Student: The target is large ribosomal subunit protein bL17 from Wolbachia sp. subsp. Brugia malayi: MKHKIKKRKLSRCTEHRLSMLKNLSISLINHEQIITTLPKAKELRPYVEKFITIAKNKNTLHGRRLLLSRLHNNKLVVDKLLNVLASRYQGCKGGYSRVMKFSTRKGDCASMAVIELVNRDVTAKGKVCDKNKEKNEVATKS

The starting antibody Fv, with each chain numbered sequentially, is: VH: QVQLVQSGAEVKKPGASVKVSCKAFGYTFTDHAIHWVRQAPGQGLEWVGWIVPDIDITNYAQKFQGRVTMTRDTSISTAYMELSRLRSDDTAVYYCARAADYFTPFDIWGQGTMVTVSS VL: DIQMTQSPSSVSASVGDRVTIACRASESISNYLNWYQQRPGKAPQLLIYAASRLQSGVPSRFSGSGSGTDFTLTINSLQPEDFATYYCQQYWSLPLTFGGGTKLEIK

Here is the predicted structure of the unmutated complex.
Amino acid sequence: MKHKIKKRKLSRCTEHRLSMLKNLSISLINHEQIITTLPKAKELRPYVEKFITIAKNKNTLHGRRLLLSRLHNNKLVVDKLLNVLASRYQGCKGGYSRVMKFSTRKGDCASMAVIELVNRDVTAKGKVCDKNKEKNEVATKS
Amino acid sequence: QVQLVQSGAEVKKPGASVKVSCKAFGYTFTDHAIHWVRQAPGQGLEWVGWIVPDIDITNYAQKFQGRVTMTRDTSISTAYMELSRLRSDDTAVYYCARAADYFTPFDIWGQGTMVTVSS
Amino acid sequence: DIQMTQSPSSVSASVGDRVTIACRASESISNYLNWYQQRPGKAPQLLIYAASRLQSGVPSRFSGSGSGTDFTLTINSLQPEDFATYYCQQYWSLPLTFGGGTKLEIK
Repeated sequence: MKHKIKKRKLSRCTEHRLSMLKNLSISLINHEQIITTLPKAKELRPYVEKFITIAKNKNTLHGRRLLLSRLHNNKLVVDKLLNVLASRYQGCKGGYSRVMKFSTRKGDCASMAVIELVNRDVTAKGKVCDKNKEKNEVATKS
Repeated sequence: QVQLVQSGAEVKKPGASVKVSCKAFGYTFTDHAIHWVRQAPGQGLEWVGWIVPDIDITNYAQKFQGRVTMTRDTSISTAYMELSRLRSDDTAVYYCARAADYFTPFDIWGQGTMVTVSS
Repeated sequence: DIQMTQSPSSVSASVGDRVTIACRASESISNYLNWYQQRPGKAPQLLIYAASRLQSGVPSRFSGSGSGTDFTLTINSLQPEDFATYYCQQYWSLPLTFGGGTKLEIK
């Protein structure tokens, strides 16, 4: 069974890696754009998008408790997921984040990347993802 | 006032190097990326590259890779672009621009520095 | 690299006219598009970011629309100070790329 193999992979290094992903997820949700190494950004992308999917589909007391357990009980981050990001991406089926690589860091030559939330608002964080609202006002003179 | 002030015009011979400065005023220099964009006479805008001053990370357009170096001195809030092995087709106005975040939008532009490459 | 194609390359119009400038990306860039205005002899200035958001201090006669690959800049009730060249710019991926520009001339 797959579960036996995955259970064997849960080492102390794996626990440190999971803690890193949680911290990076908190940072990305708070700032909506962060710089990190390319391998970390690529690993973070599916991880953080899972939280956004949970927030969209389970915007309930149960969903809140699930997100808290997965995100170090960070109430501010979980509240942003449920009250801001869930609404922003309600019309989207995945693709809530993107990774853009750029050159190496001079000190250690690490491949560096930016990971950001798609359709982020650089001037008003937490703005609702509502292209249809603006287009409806223009297009719905019908 | 938030502004970027660039060094003065330069005339260079082919094969030389030029270093253009861009001094920031009125904002925290390390909070914003600096991009460099050039415009040949009568032509459009061309992205050269960028620097993140806080962590000294750069990226350059492929056609300038190996010839351009972007640096900064955070103690005087100044970014630099150095272009080496100049050719006549490097004749252009070179702009620095502040990005609101790492990439765009470019909300503040320098006045431009004309670099003329002639024999 | 994402290529940005602007049309028309130039347009002549009268004060008070409505002018529309098109920009097309060679691949989908979502709403990761800016518009800049460059008056003769001046540095570019930001007009629109995120395809449709008006930069602070830009007159409301300017508006942007589009998503994906097709974008437009609209100037409602053209003014004499709007004589300039207009550039679109994508920021979906590096290298950042600009359209070829649209020169707006007053008749």

Tutor: All the structures and binding effects we discuss are computed predictions, not measurements.

Student: What does light W92P do? The tryptophan lies against target R98, and its backbone hydrogen-bonds to that arginine.

Tutor: The variant ranks far lower than the start and has no reliable pose. Proline removes the aromatic surface and probably distorts the backbone that R98 contacts.

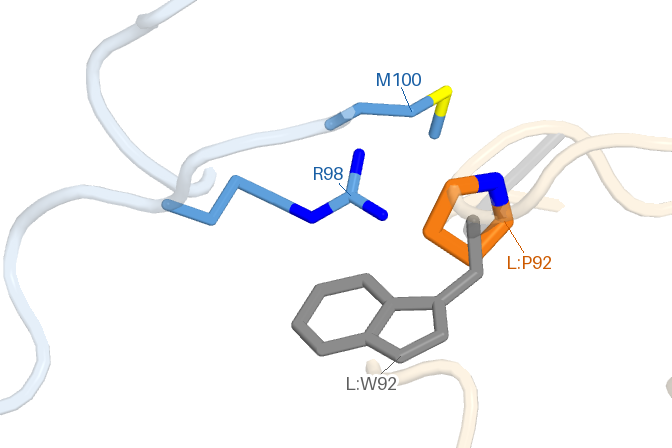
Light W92P, overlaid on the earlier pose near target R98 and M100, with the old side chain gray, the new one orange and target residues blue. The close-ups each come from a single predicted structure, whose polar contacts are dashed; the text counts only contacts that most of the models share.

Student: How about heavy Y102S with light N31T/Y49L? Heavy Y102 contacts target Q33 and I35, light N31 grazes target N119, and light Y49 meets target V122.

Tutor: Together they are predicted to be damaging, and the pose is uncertain. Losing aromatic surface may matter, but no single replacement can be blamed.

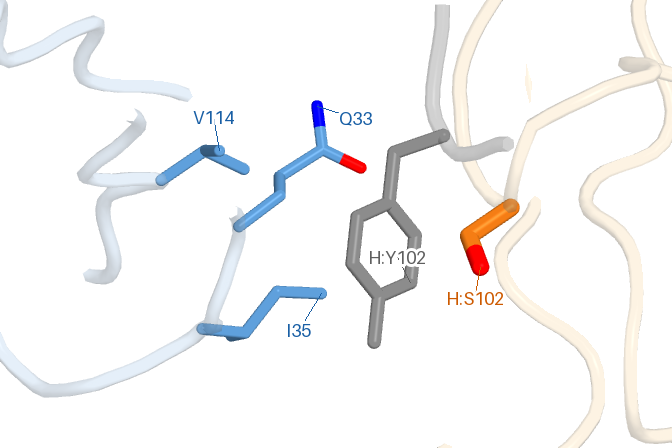
Heavy Y102S, overlaid on the earlier pose near target Q33, I35 and V114.

Student: And light R53W, where the arginine just brushes target D121?

Tutor: It ranks lower. Without a dependable pose, the contacts cannot tell us why.

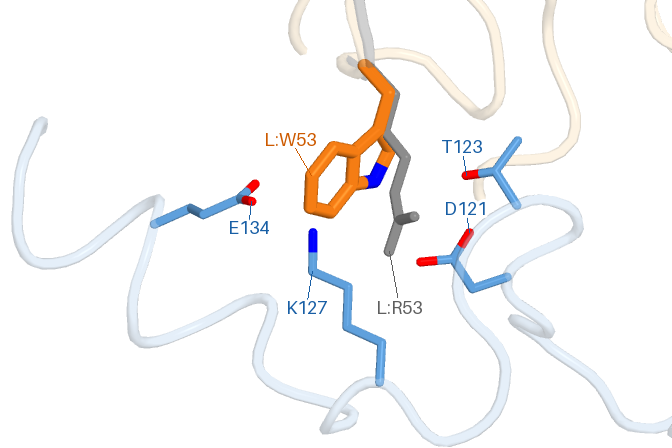
Light R53W, overlaid on the earlier pose near target D121 and T123.

Student: Heavy A100, in CDR-H3, has no consistent target contact. What happens with A100L?

Tutor: The modelled interaction gets stronger, making this the best design so far. Leucine reaches target V122, probably burying hydrophobic surface that alanine is too short to cover.

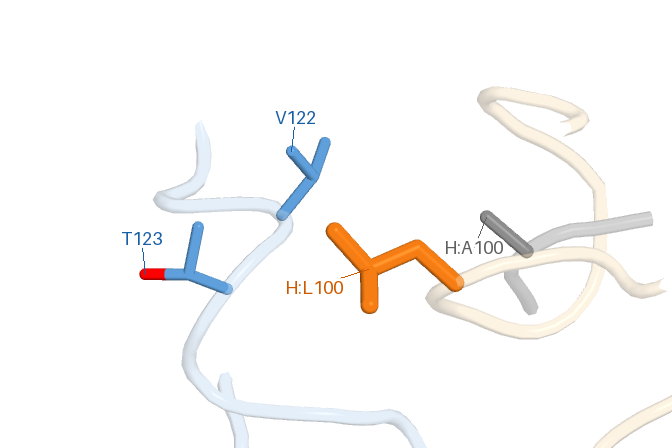
Heavy A100L beside target V122 and T123.

Student: Keeping that, what about heavy Y102M with light Y49L/Y91T? Heavy Y102 now lies against target Q33 to I35 and G126 to V128, hydrogen-bonding to both stretches. Light Y49 meets target V122, and light Y91 grazes target R120.

Tutor: This ranks lower. Methionine keeps the backbone bond to target Q33 and touches I35 and V128, but loses the bonds to the K127 and V128 backbone. Light L49 still meets target V122, while light T91 skims target R98 and M100. Tyrosine may bridge the stretches better, though its effect is not isolated.

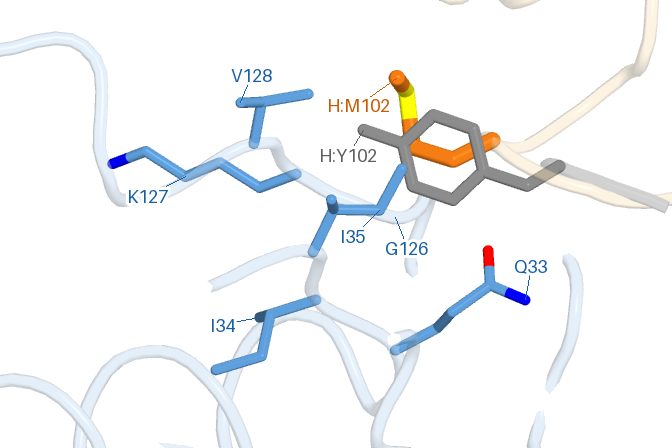
Heavy Y102M among target Q33 to I35 and G126 to V128.

Student: Light S30 only brushes target N119. What does S30L do?

Tutor: The rank is essentially unchanged, so serine stays. Leucine merely skims target V118 and N119, apparently burying too little to matter.

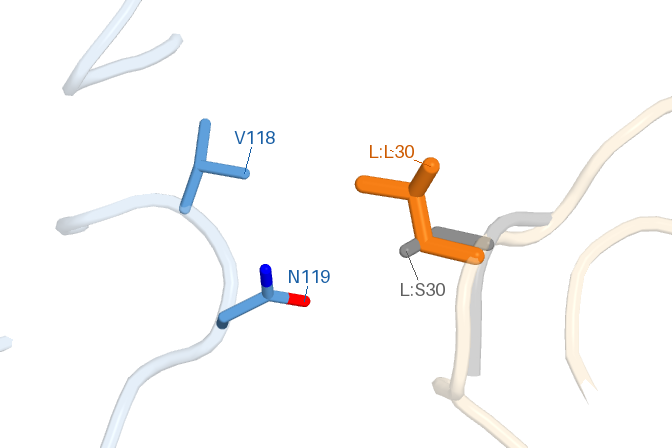
Light S30L near target V118 and N119.

Student: And heavy F103M, where the ring rests on target M100 and V114?

Tutor: It is predicted to be tolerated, but is not carried forward. Methionine keeps the contact with target M100 while losing V114, suggesting this hydrophobic patch does not require a ring.

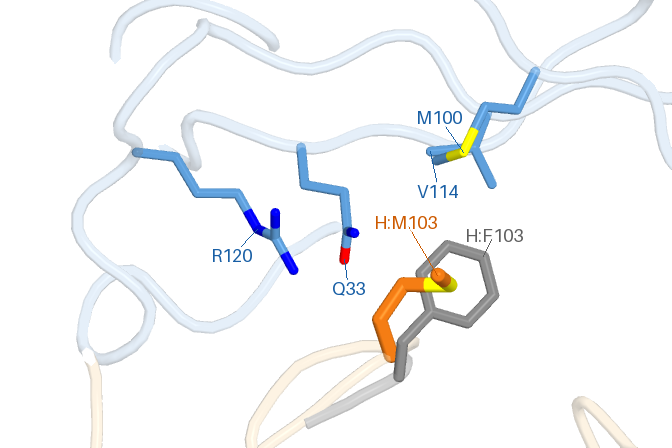
Heavy F103M beside target M100 and V114.

Student: Heavy D56, in CDR-H2, has a glancing contact with target K106. What about D56T?

Tutor: The modelled interaction gets weaker. Threonine makes no lasting contact, heavy D54 loses its salt bridge to target K131, and heavy I55 and I57 leave target V128 and R105. Aspartate may help position the loop along this basic surface.

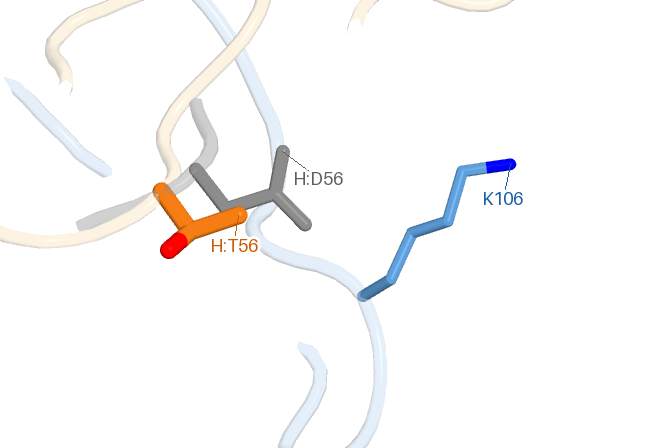
Heavy D56T near target K106.

Student: What about light L94Y? The leucine sits against target M100.

Tutor: That replacement ranks lower. Tyrosine touches both target M100 and F102, yet the same heavy D54, I55 and I57 contacts disappear. Perhaps its bulk shifts how the whole antibody sits.

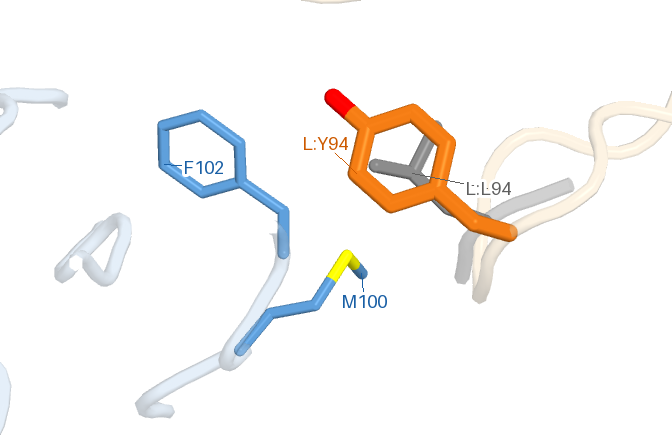
Light L94Y near target M100 and F102, with the old binder overlaid on the new pose.

Student: How does heavy D54E/L100E/F103I fare? The old residues respectively form a salt bridge with target K131, cover V122, and contact M100 and V114.

Tutor: The combination is predicted to be damaging. Heavy E54 trades the bridge for contact with target V128, heavy E100 only grazes target K125, and heavy I103 keeps target M100. Putting a charge where leucine covers valine is a plausible cause, though not separately tested.

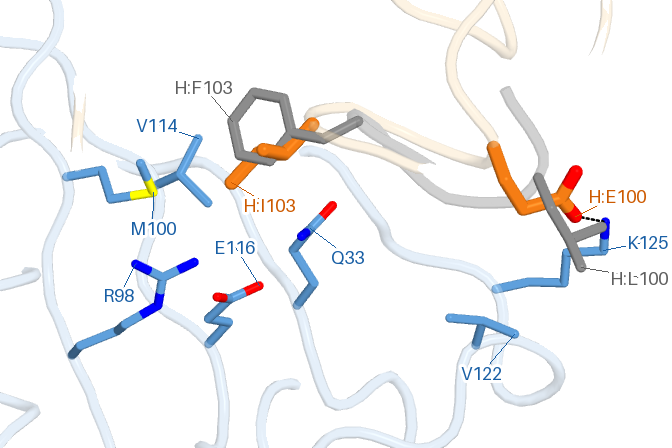
Heavy L100E/F103I near target M100, V114, V122 and K125.

Student: And heavy D54W/D101F with light L94Q? Heavy D54 pairs with target K131, heavy D101 pairs with target R120 while touching Q33 and V122, and light L94 contacts target M100.

Tutor: This variant ranks far lower, with no trustworthy pose. Added bulk, lost salt bridges or a polar group on a hydrophobic patch could each contribute.

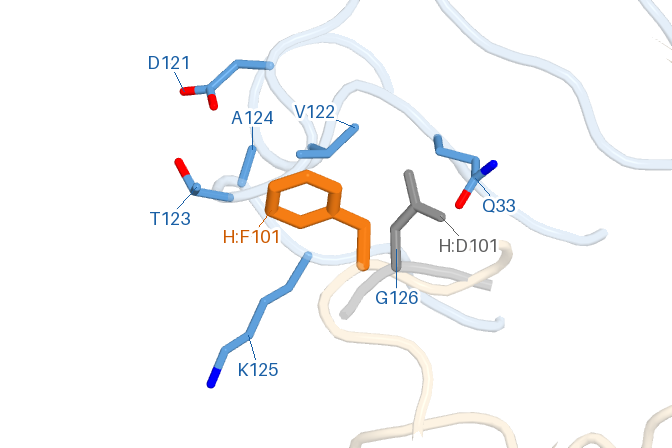
Heavy D101F, overlaid on the earlier pose near target Q33 and D121 to G126.

Student: What about heavy T58A/F103I with light Y32F? The heavy T58 backbone bonds to target S103, heavy F103 covers target M100 and V114, and light Y32 bonds to the target N119 backbone.

Tutor: The modelled interaction gets stronger, and this becomes the best design so far. Heavy A58 only brushes target S103, heavy I103 keeps the hydrophobic contacts, and light F32 lies against target R98 and V118. Heavy D101 also leaves target Q33 for K125 and G126. Better nonpolar fit may outweigh the lost hydrogen bonds, but the credit belongs to the set.

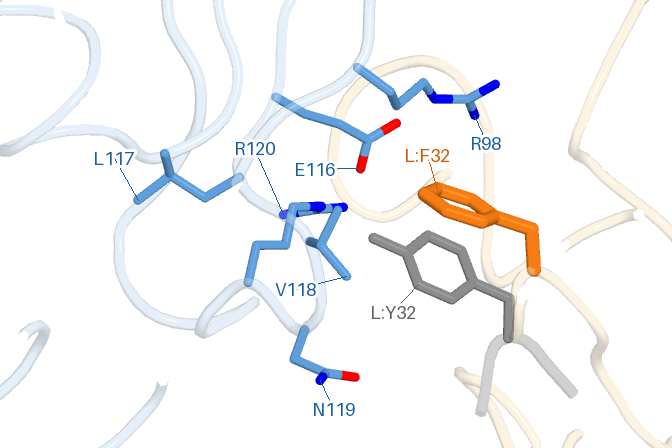
Light Y32F near target R98, V118 and N119.

Student: On that design, heavy I55 contacts target V128 and K131. What does I55Y do?

Tutor: It ranks lower. Tyrosine finds no stable contact, heavy V52 leaves target I35, and heavy D54 loses its bridge to target K131. The ring probably fits poorly where isoleucine sits.

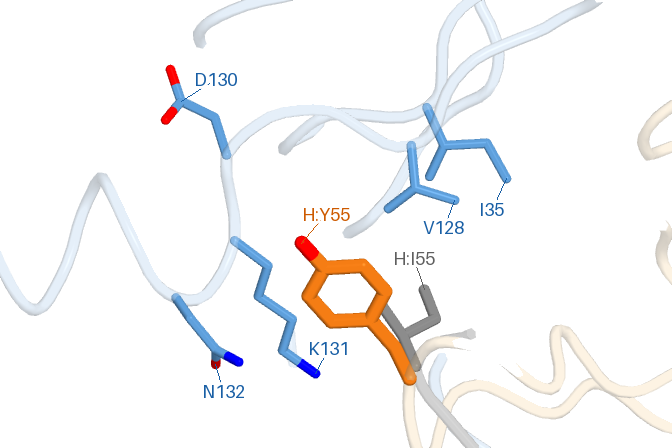
Heavy I55Y near target I35, V128 and K131.

Student: And heavy D101T/P105W with light R53N? Heavy D101 pairs with target R120 and contacts K125 and G126, heavy P105 has no regular partner, and light R53 now bonds to the target backbone at N119 and R120.

Tutor: The modelled interaction gets much weaker. Heavy T101 hydrogen-bonds to target Q33 and R120, and heavy W105 reaches target V122. However, light N53 loses contact, and heavy T104 loses its backbone bond to target R120. Disrupting that polar network may cost more than the new contacts return.

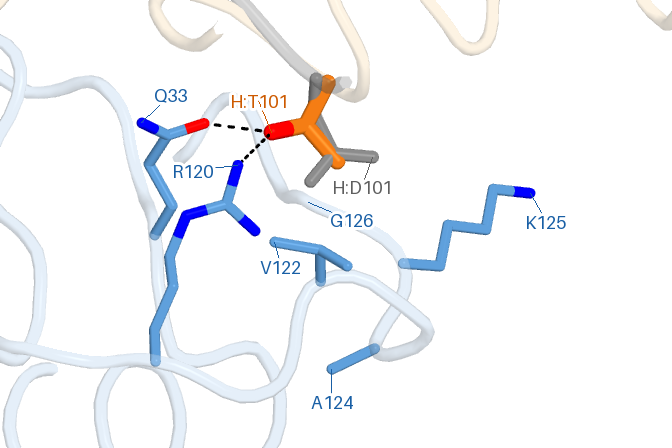
Heavy D101T near target Q33, R120 and G126.

Student: What about heavy D101G alone, replacing that same aspartate and its salt bridge to target R120?

Tutor: It is predicted to be advantageous and joins the best design so far. Glycine only grazes target Q33 and R120, while heavy Y102 loses a bond to target G126 and light F32 leaves target V118. The contacts do not explain the gain; glycine might relieve loop strain or avoid the cost of burying a charge.

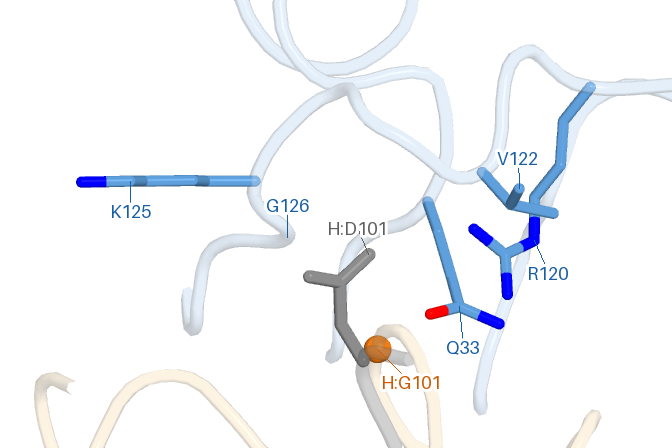
Heavy D101G near target Q33, R120, K125 and G126.

Student: How about heavy D54E/I57V/A58N? Here heavy D54 touches target V128, heavy I57 touches target F102 and R105, and the heavy A58 backbone bonds to target S103.

Tutor: The rank holds about level, so these are not kept. Heavy E54 gains a salt bridge to target K131, heavy V57 loses target R105, and the backbone bond persists. The gain and loss may cancel.

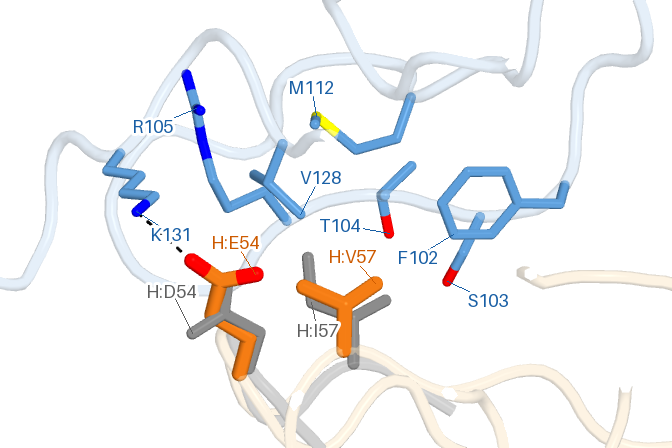
Heavy D54E/I57V near target F102, R105, V128 and K131.

Student: And heavy I103V, where isoleucine covers target M100 and V114?

Tutor: Valine is predicted to be tolerated, with no clear gain, so isoleucine stays. The same contacts remain, suggesting a smaller branched side chain suffices.

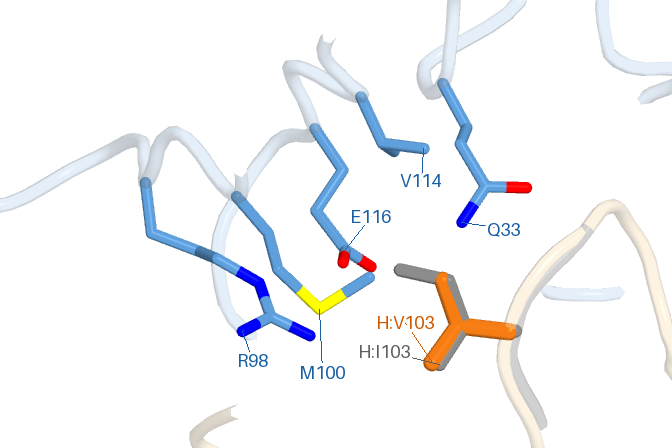
Heavy I103V beside target M100 and V114.

Student: Which design ranks highest overall?

Tutor: The one carrying heavy T58A/A100L/D101G/F103I and light Y32F. It ranks far higher than the start and has a confidently predicted interface: VH: QVQLVQSGAEVKKPGASVKVSCKAFGYTFTDHAIHWVRQAPGQGLEWVGWIVPDIDIANYAQKFQGRVTMTRDTSISTAYMELSRLRSDDTAVYYCARALGYITPFDIWGQGTMVTVSS VL: DIQMTQSPSSVSASVGDRVTIACRASESISNFLNWYQQRPGKAPQLLIYAASRLQSGVPSRFSGSGSGTDFTLTINSLQPEDFATYYCQQYWSLPLTFGGGTKLEIK

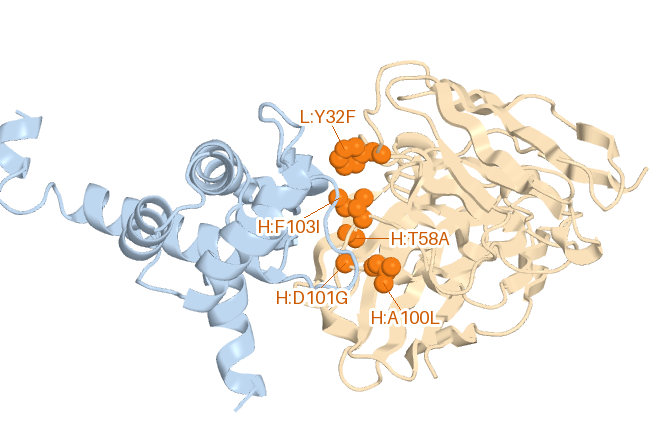
The whole final complex, with the target pale blue, the binder pale orange and side chains that differ from the start as orange spheres.

Student: What does this target want from a binder?

Tutor: The predictions favor hydrophobic contacts of the right size. Heavy position 100 suits leucine, which covers target V122 alongside light Y49, and heavy 103 accepts several nonpolar side chains against target M100 and V114. Heavy W50, V52 and I57 and light L94 surround target F102, heavy I55 meets target V128, and light F32 rests on target R98.

They also favor tyrosine at heavy 102, spanning target Q33, I35 and the G126 to V128 loop, with glycine just before it, even at the price of a salt bridge. Hydrogen bonds complete the site: the light Y91 and W92 backbones hold target R98, the heavy L100 and T104 backbones hold target R120, and light R53 reaches the target backbone at N119 and R120.

The predictions argue against proline at light 92, threonine at heavy 56, and bulky aromatics at heavy 55, light 53 or light 94. Less certainly, since these come only in combinations, they disfavor a negative charge at heavy 100 and losing the tyrosine at heavy 102.